The binder, an antibody Fv, covers a helix and its neighbouring loops on a carrier domain-containing protein from Hyphomicrobiales. This surface mixes exposed hydrophobic side chains with several acidic ones.

Target sequence: MSTIRQAVVDILVERGGDPSIDPGEALFTSGRLDSVAAVQIMLVLERDFGIDLAEADFDISRLDTLNDLEQLVSA

Starting binder: VH: QVQLVQSGAEVKKPGASVKVSCKGSGYTFTKYFLHWVRQAPGQRLEWIGEIGPGGGYTKYNQKFKGRVTLTVDISASTAYMELSSLRSEDTAVYYCARVKFVRAGIILDIWGQGTLVTVSS VL: DVVMTQSPLSLPVTPGEPASISCRSSQSLLPSLRKNLLNWYLQKPGQSPQLLIYGASNRASGVPDRFSGSGSGTDFTLKISRVEAEDVGVYYCMQSRQLPLTFGQGTKVEIK

The two are predicted to dock like this:
């Protein structure tokens, strides 16, 4: 079972990006990940972590860092 | 109600620039990516680029790189697309569209009404 | 870029009869997450595009059940079981697997 960090790293690598990320680094608002990558993370959260983000209320600014994502999966 | 309202039609000469506005209302503007898409007469829809929530991120179709700039005025809930060095083949209807995340990817769920830009000598 | 190819490009139909539109992609739209990243839009005359189908087969809110989507990987189909007058317009497939988003050429559906 991969961690949410590993899932983000895998997405970055698949997209040709730098896999090194600091836990507080902005992912979407900095442009490291685009809208397609955002939906890939949402799908991983559902599939691998059982987290169902409501489509109408999905707020990507709440999930802009590894810290945000790790807090989400640990809750 | 959720909507995107664009600025009016423009007529430009080759070599000029155009700036199209897209005002969002009825939703939290800074929570969504916006995309820009154009459609020349009789042609398919063509993706121009995206601007991220809050305006801190842009990505452009490489076809337009160097000529297109996307910006946001958060306080006015308005996005802008500026296209420079206009050519006659830039004549098209330009759309802004809101990106929504769904379980099967992204969709463009709300579209502006379109802005006709005509480039003629 | 992912190239999207639609057929037919023009589709005159008699009201009440079925219609079928094909869309083919140059790359698989079924990534490792096993969701087909293909949408269908309808652009009615004089209007902006509107979403019909997402994920190849999911109808958007408010879309009548006479519209159905199918297919996987590189080959996709939109069907209208009984065409009505309000269904006229240009239908576009769009891939959302990667940026730039790319659209098919469009299929113009009109009443004959």
């Amino acid at each position: 079972m991969s961690t949410i960090r590993q899932a983000v790293v895998d997405i970055l690598v698949e997209r040709g990006g730098d896999p090194s990320i600091d836990p507080g680094e902005a992912l979407f608002t900095s442009g490291r990940l685009d809208s397609v990558a955002a939906v890939q993370i949402m799908l991983v959260l559902e599939r691998d972590f059982g987290i169902d983000l409501a489509e109408a209320d999905f707020d990507i600014s709440r999930l802009d860092t590894l810290n945000d994502l790790e807090q989400l999966v640990s809750a | 109600q959720v909507q995107l309202v664009q600025s009016g039609a423009e007529v430009k000469k080759p070599g000029a620039s155009v700036k199209v506005s897209c005002k969002g209302s009825g939703y939290t503007f800074t929570k969504y990516f916006l995309h820009w898409v154009r459609q020349a007469p009789g042609q398919r829809l063509e993706w121009i680029g995206e601007i991220g929530p809050g305006g801190g991120y842009t990505k452009y179709n490489q076809k337009f790189k160097g000529r297109v700039t996307l910006t946001v005025d958060i306080s006015a809930s308005t996005a802008y697309m500026e296209l420079s060095s206009l050519r006659s083949e830039d004549t098209a209807v330009y759309y802004c569209a809101r990106v929504k995340f769904v379980r099967a990817g992204i969709i463009l769920d709300i579209w502006g009404q379109g802005t006709l830009v005509t480039v003629s000598s | 870029d992912v190239v999207m190819t639609q057929s037919p490009l023009s589709l005159p139909v008699t009201p009440g009869e079925p219609a079928s539109i094909s869309c083919r992609s140059s790359q698989s739209l079924l990534p490792s997450l096993r969701k087909n990243l293909l949408n269908w839009y309808l652009q009615k005359p004089g209007q902006s595009p509107q979403l019909l189908i997402y994920g190849a087969s999911n109808r958007a809110s408010g879309v009548p059940d006479r519209f159905s989507g199918s297919g996987s990987g590189t080959d996709f189909t939109l069907k209208i079981s009984r065409v009505e007058a309000e269904d006229v317009g240009v239908y576009y497939c769009m891939q959302s697997r990667q940026l730039p988003l790319t659209f098919g050429q469009g299929t113009k559906v009109e009443i004959k």

Residues are numbered sequentially along each chain, not by an antibody scheme. All structures and binding outcomes here are computed predictions, not measurements.

## Round 1: light-chain L33Y

Light-chain Leu33, in CDR-L1, rests against target Gln40 and Leu43. The predicted interface with L33Y is likely equal to that of the baseline, the starting design. Tyrosine keeps both contacts, so the site appears to accept a ring without rewarding it. The mutation is not kept.

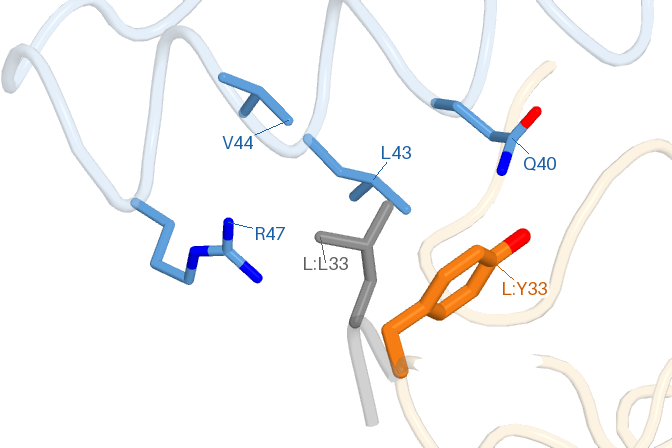
Light-chain L33Y, with the old side chain gray, the new one orange, and target Gln40, Leu43, Val44 and Arg47 blue. Only one of the repeated predictions is pictured each time, with dashes for its possible hydrogen bonds; a bond that most other predictions lack is treated as absent in the text.

## Round 2: heavy-chain K31S/light-chain R34P

Heavy-chain Lys31, in CDR-H1, forms a salt bridge with target Asp59, while light-chain Arg34, in CDR-L1, has no consistent partner. If K31S/R34P is introduced, binding is predicted to stay about the same. Serine hydrogen-bonds to Asp59, perhaps compensating for the salt bridge, and proline stays unengaged. Neither is kept.

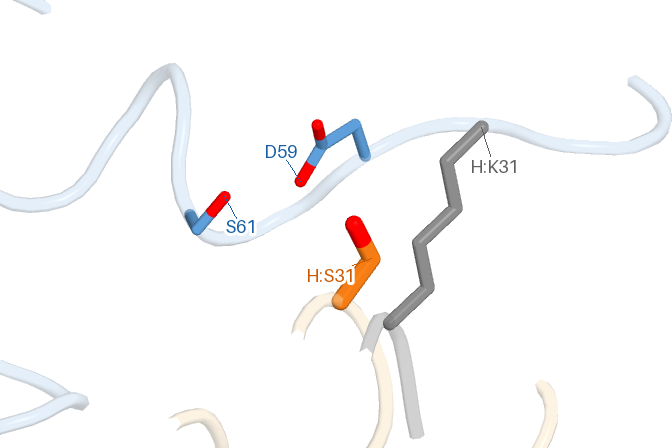
Heavy-chain K31S with target Asp59 and Ser61.

## Round 3: heavy-chain P53N

Heavy-chain Pro53, in CDR-H2, lies against target Ile60. For P53N, predicted binding is steady. Asparagine gives up that contact, suggesting it contributes little. The baseline stands.

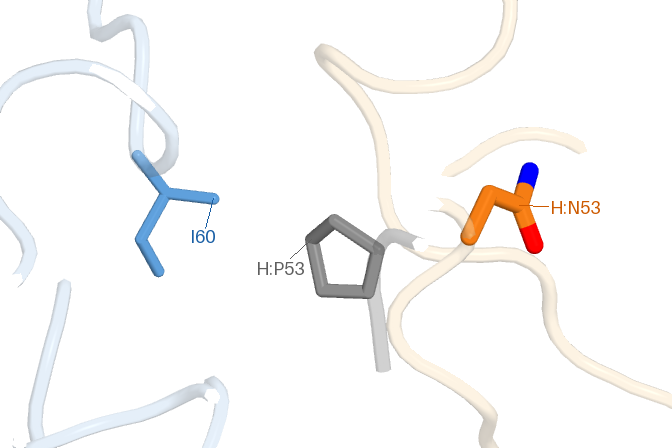
Heavy-chain P53N with target Ile60.

## Round 4: light-chain L33I

Light-chain Leu33, against target Gln40 and Leu43, becomes its isomer isoleucine. The modelled interface with L33I is likely on a par with the baseline. Only the Leu43 contact remains, so the one with Gln40 seems dispensable. Leucine stays.

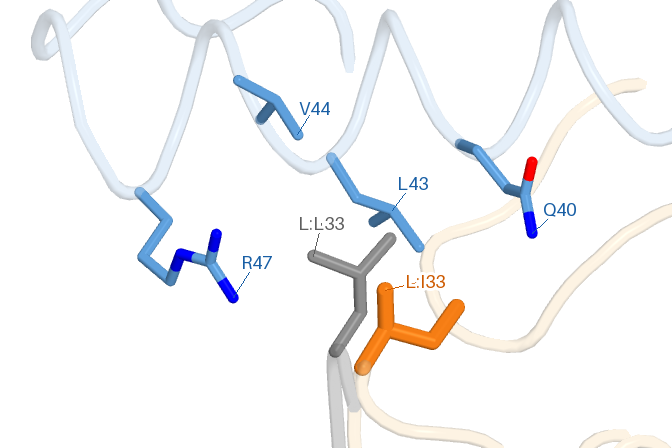
Light-chain L33I with target Gln40, Leu43, Val44 and Arg47.

## Round 5: heavy-chain G105R

Heavy-chain Gly105, in CDR-H3, only grazes target Val39. If G105R is introduced, binding is predicted to improve greatly, and this design becomes the baseline.

Arginine also just grazes Val39, so its own contacts do not explain the gain. Elsewhere, heavy-chain Tyr32 gains a hydrogen bond to target Asp57, and heavy-chain Tyr57 meets target Arg32 and Leu33. A few contacts lapse, including the salt bridge from heavy-chain Arg103 to target Asp52. Replacing a flexible glycine may settle the loop, and positive charge may suit this acidic surface.

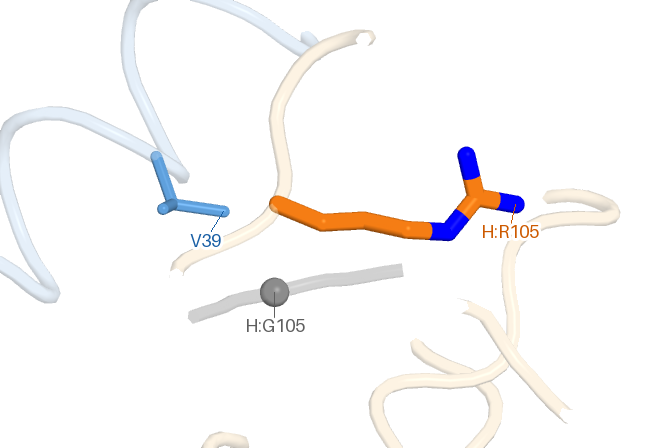
Heavy-chain G105R with target Val39.

## Round 6: light-chain L33Y

In the new baseline, light-chain Leu33 leans on target Arg47. For L33Y, predicted binding holds steady. Tyrosine makes no lasting contact, which suggests that touching Arg47 matters little. It is not kept.

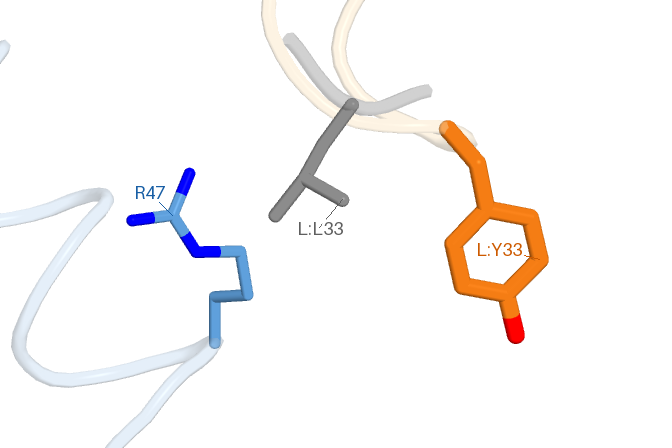
Light-chain L33Y with target Arg47.

## Round 7: heavy-chain V102S

Heavy-chain Val102, in CDR-H3, sits against target Ala56. The predicted interface with V102S is likely far worse than that of the baseline. Serine merely brushes target Glu55, and heavy-chain Tyr57 loses target Arg32 and Leu33. Valine's branched, nonpolar side chain probably holds CDR-H3 against the target loop in a way that small, polar serine cannot. Valine stays.

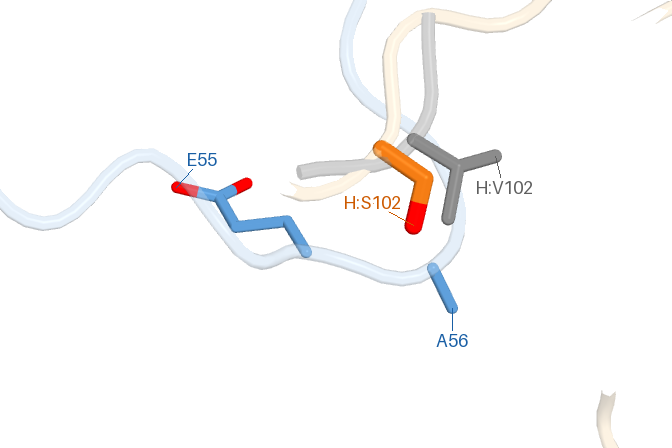
Heavy-chain V102S with target Glu55 and Ala56.

## Round 8: heavy-chain E50K/G56H

In CDR-H2, heavy-chain Glu50 hydrogen-bonds to the side chain and backbone of target Ser35, despite the like charge of target Asp34 nearby. Heavy-chain Gly56 skims target Thr29, Ser30 and Gly31. If E50K/G56H is introduced, binding is expected to weaken sharply, and the pair is dropped.

The variant cannot be placed reliably on the target, so its contacts are unknown. Lysine cannot accept the hydrogen bonds that glutamate does, and histidine may crowd the target loop; either could be responsible.

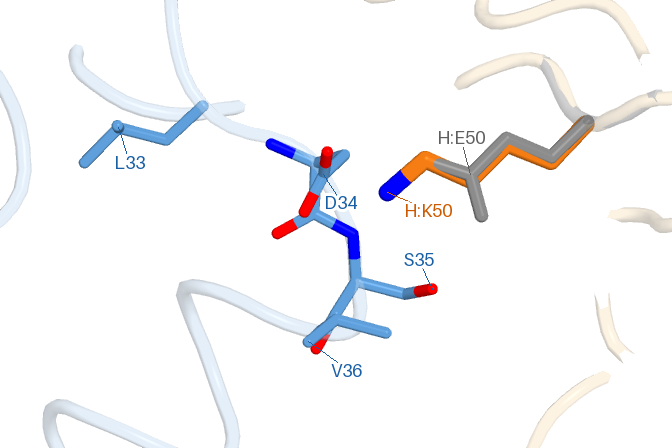
Heavy-chain E50K, laid onto the baseline's pose, with target Leu33, Asp34, Ser35 and Val36.

## Round 9: light-chain L33G/L99Q

Light-chain Leu33 touches target Arg47, and light-chain Leu99, in CDR-L3, covers target Asp34 and Val36. For L33G/L99Q, computed binding is essentially unchanged. Glycine loses Arg47, while glutamine keeps both partners, suggesting that reach matters more than hydrophobicity at position 99. Neither mutation is kept.

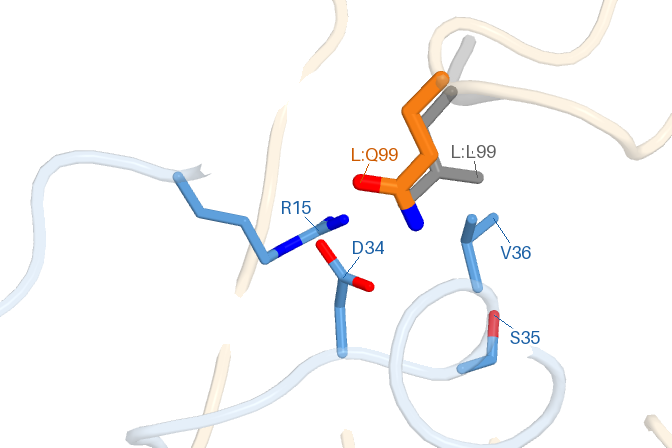
Light-chain L99Q with target Arg15, Asp34, Ser35 and Val36.

## Round 10: heavy-chain I106L/light-chain S96T

Heavy-chain Ile106, in CDR-H3, contacts target Ser35, Val36 and Val39. Light-chain Ser96, in CDR-L3, just reaches Val36. The predicted interface with I106L/S96T is likely better than that of the baseline, and both mutations are carried forward.

Leucine retains only Ser35, threonine still just reaches Val36, and heavy-chain Tyr57 loses target Arg32 and Leu33. These contacts do not explain the improvement. The two CDR3 loops may fit together better, but neither mutation can be credited alone.

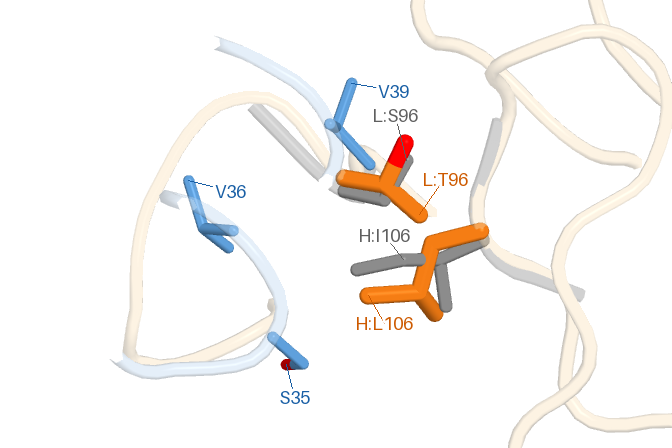
Heavy-chain I106L/light-chain S96T with target Ser35, Val36 and Val39.

## Round 11: light-chain P31A/R34Y

In CDR-L1, light-chain Pro31 and Arg34 lightly touch target Leu43 and Arg47, respectively. If P31A/R34Y is introduced, predicted binding stays about the same. Alanine keeps the glancing contact and tyrosine finds no regular partner, consistent with both positions being peripheral. The baseline stands.

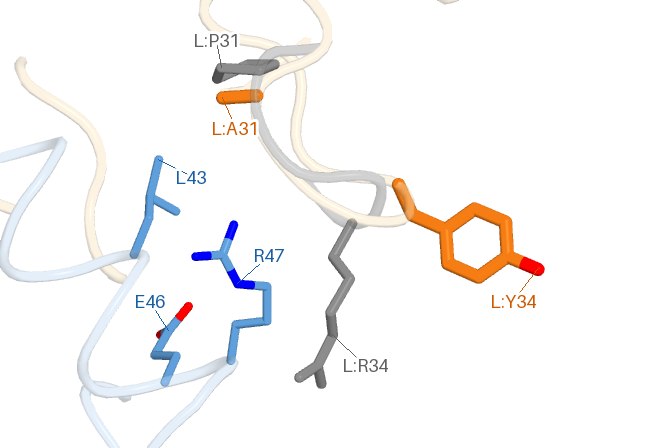
Light-chain P31A/R34Y with target Leu43, Glu46 and Arg47.

## Round 12: light-chain L33Y

Light-chain Leu33 has no persistent target contact in this baseline. For L33Y, modelled binding is steady. Tyrosine reaches target Arg47, and heavy-chain Lys31 forms a salt bridge with target Asp59. These contacts may be too exposed to add much, and leucine stays.

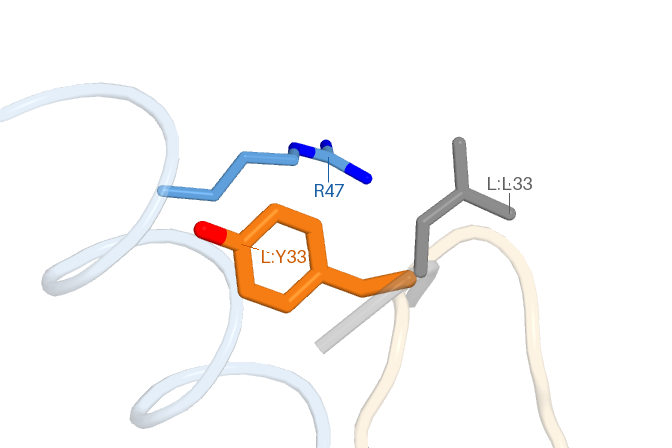
Light-chain L33Y with target Arg47.

## Round 13: heavy-chain F101S/light-chain T96L

Heavy-chain Phe101, in CDR-H3, nestles among target Ser35, Ala38, Val39, Met42 and Ile60, and its backbone hydrogen-bonds to that of target Phe58. Light-chain Thr96 grazes target Val36. The computed interface with F101S/T96L is likely far worse than that of the baseline, and both are dropped.

Serine keeps only Met42, while leucine still grazes Val36. Heavy-chain Val102 loses target Ala56, and heavy-chain Arg103 loses its backbone hydrogen bond to target Glu55. Removing the ring from this hydrophobic patch plausibly loosens the loop, although T96L may also contribute.

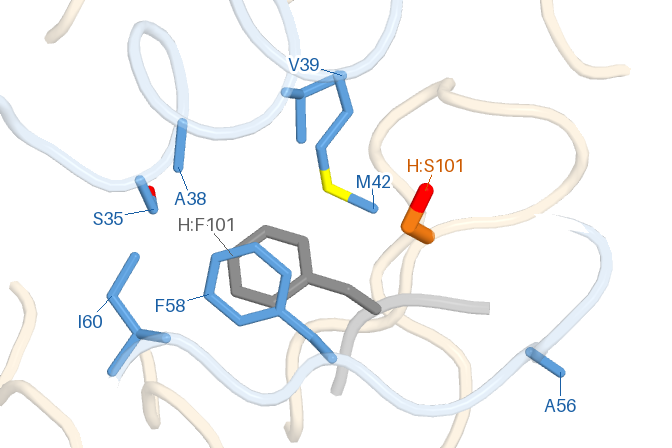
Heavy-chain F101S with target Ser35, Ala38, Val39, Met42, Ala56, Phe58 and Ile60.

## Round 14: heavy-chain K100D/V102S

In CDR-H3, heavy-chain Lys100 lies against target Asp57, and heavy-chain Val102 against target Ala56. If K100D/V102S is introduced, binding is predicted to weaken greatly, so neither is kept.

Aspartate makes no stable contact, serine only skims target Leu53, Ala54 and Glu55, and heavy-chain Phe101 loses its backbone bond to target Phe58. The new acid may repel Asp57, but V102S alone carries a large penalty in round 7, so the effect of K100D is unresolved.

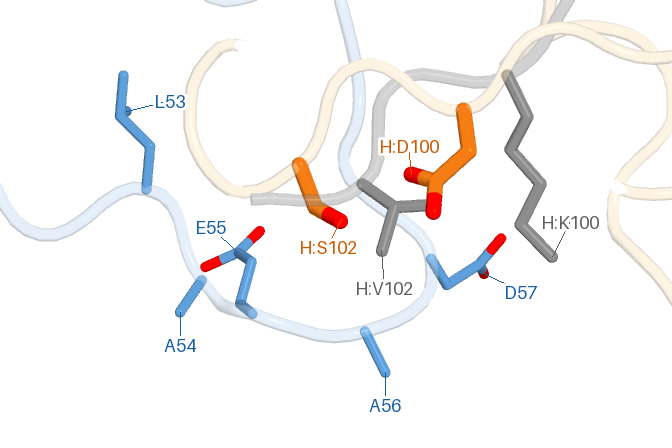
Heavy-chain K100D/V102S with target Leu53, Ala54, Glu55, Ala56 and Asp57.

## Round 15: light-chain R97L

Light-chain Arg97, in CDR-L3, makes marginal contact with target Val36. For R97L, predicted binding is level. Leucine is just as marginal, suggesting that the charge is unnecessary here. Two polar contacts appear elsewhere without evident benefit, and the baseline stands.

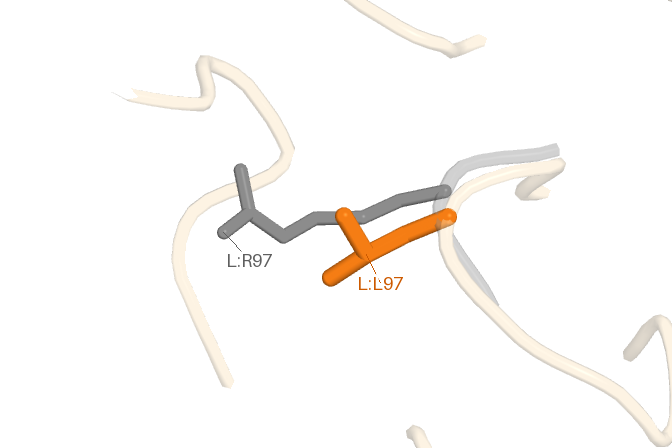
Light-chain R97L, with no target residue close enough to be drawn.

## What the predictions favor

The best design combines heavy-chain G105R/I106L with light-chain S96T. It is predicted to bind far better than the starting design, and its interface is modelled with confidence.

Final binder: VH: QVQLVQSGAEVKKPGASVKVSCKGSGYTFTKYFLHWVRQAPGQRLEWIGEIGPGGGYTKYNQKFKGRVTLTVDISASTAYMELSSLRSEDTAVYYCARVKFVRARLILDIWGQGTLVTVSS VL: DVVMTQSPLSLPVTPGEPASISCRSSQSLLPSLRKNLLNWYLQKPGQSPQLLIYGASNRASGVPDRFSGSGSGTDFTLKISRVEAEDVGVYYCMQTRQLPLTFGQGTKVEIK

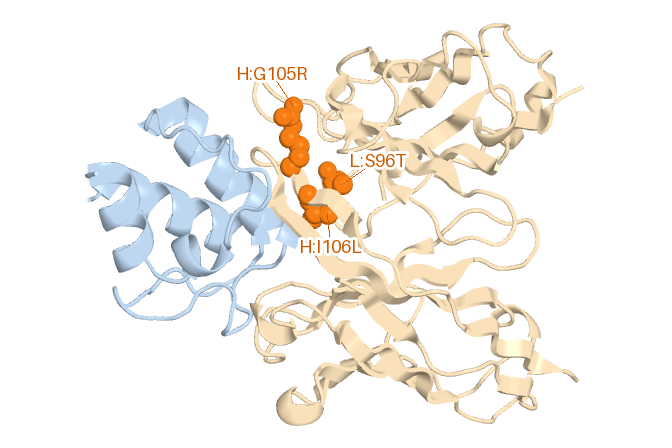
The final complex, with the target pale blue, the binder pale orange, and the side chains changed by G105R/I106L/S96T as orange spheres.

The predictions favor a CDR-H3 that spans the target's helix and its loop around Ala56. Heavy-chain Val102 gives the clearest case for a nonpolar side chain. A large hydrophobic ring at heavy-chain 101 and a hydrogen-bond acceptor at heavy-chain 50, facing target Ser35, also appear important, though both are tested only in pairs. Arginine is strongly favored over glycine at heavy-chain 105, and heavy-chain Leu106 with light-chain Thr96 adds a further gain, neither explained by direct contacts.

The mutations tried at light-chain 31, 33, 34, 97 and 99 and heavy-chain 31 and 53 make little predicted difference. The changes to avoid are serine at heavy-chain 102, with or without K100D, and the pairs F101S/T96L and E50K/G56H, which remove the side chains serving the target's hydrophobic patch and Ser35.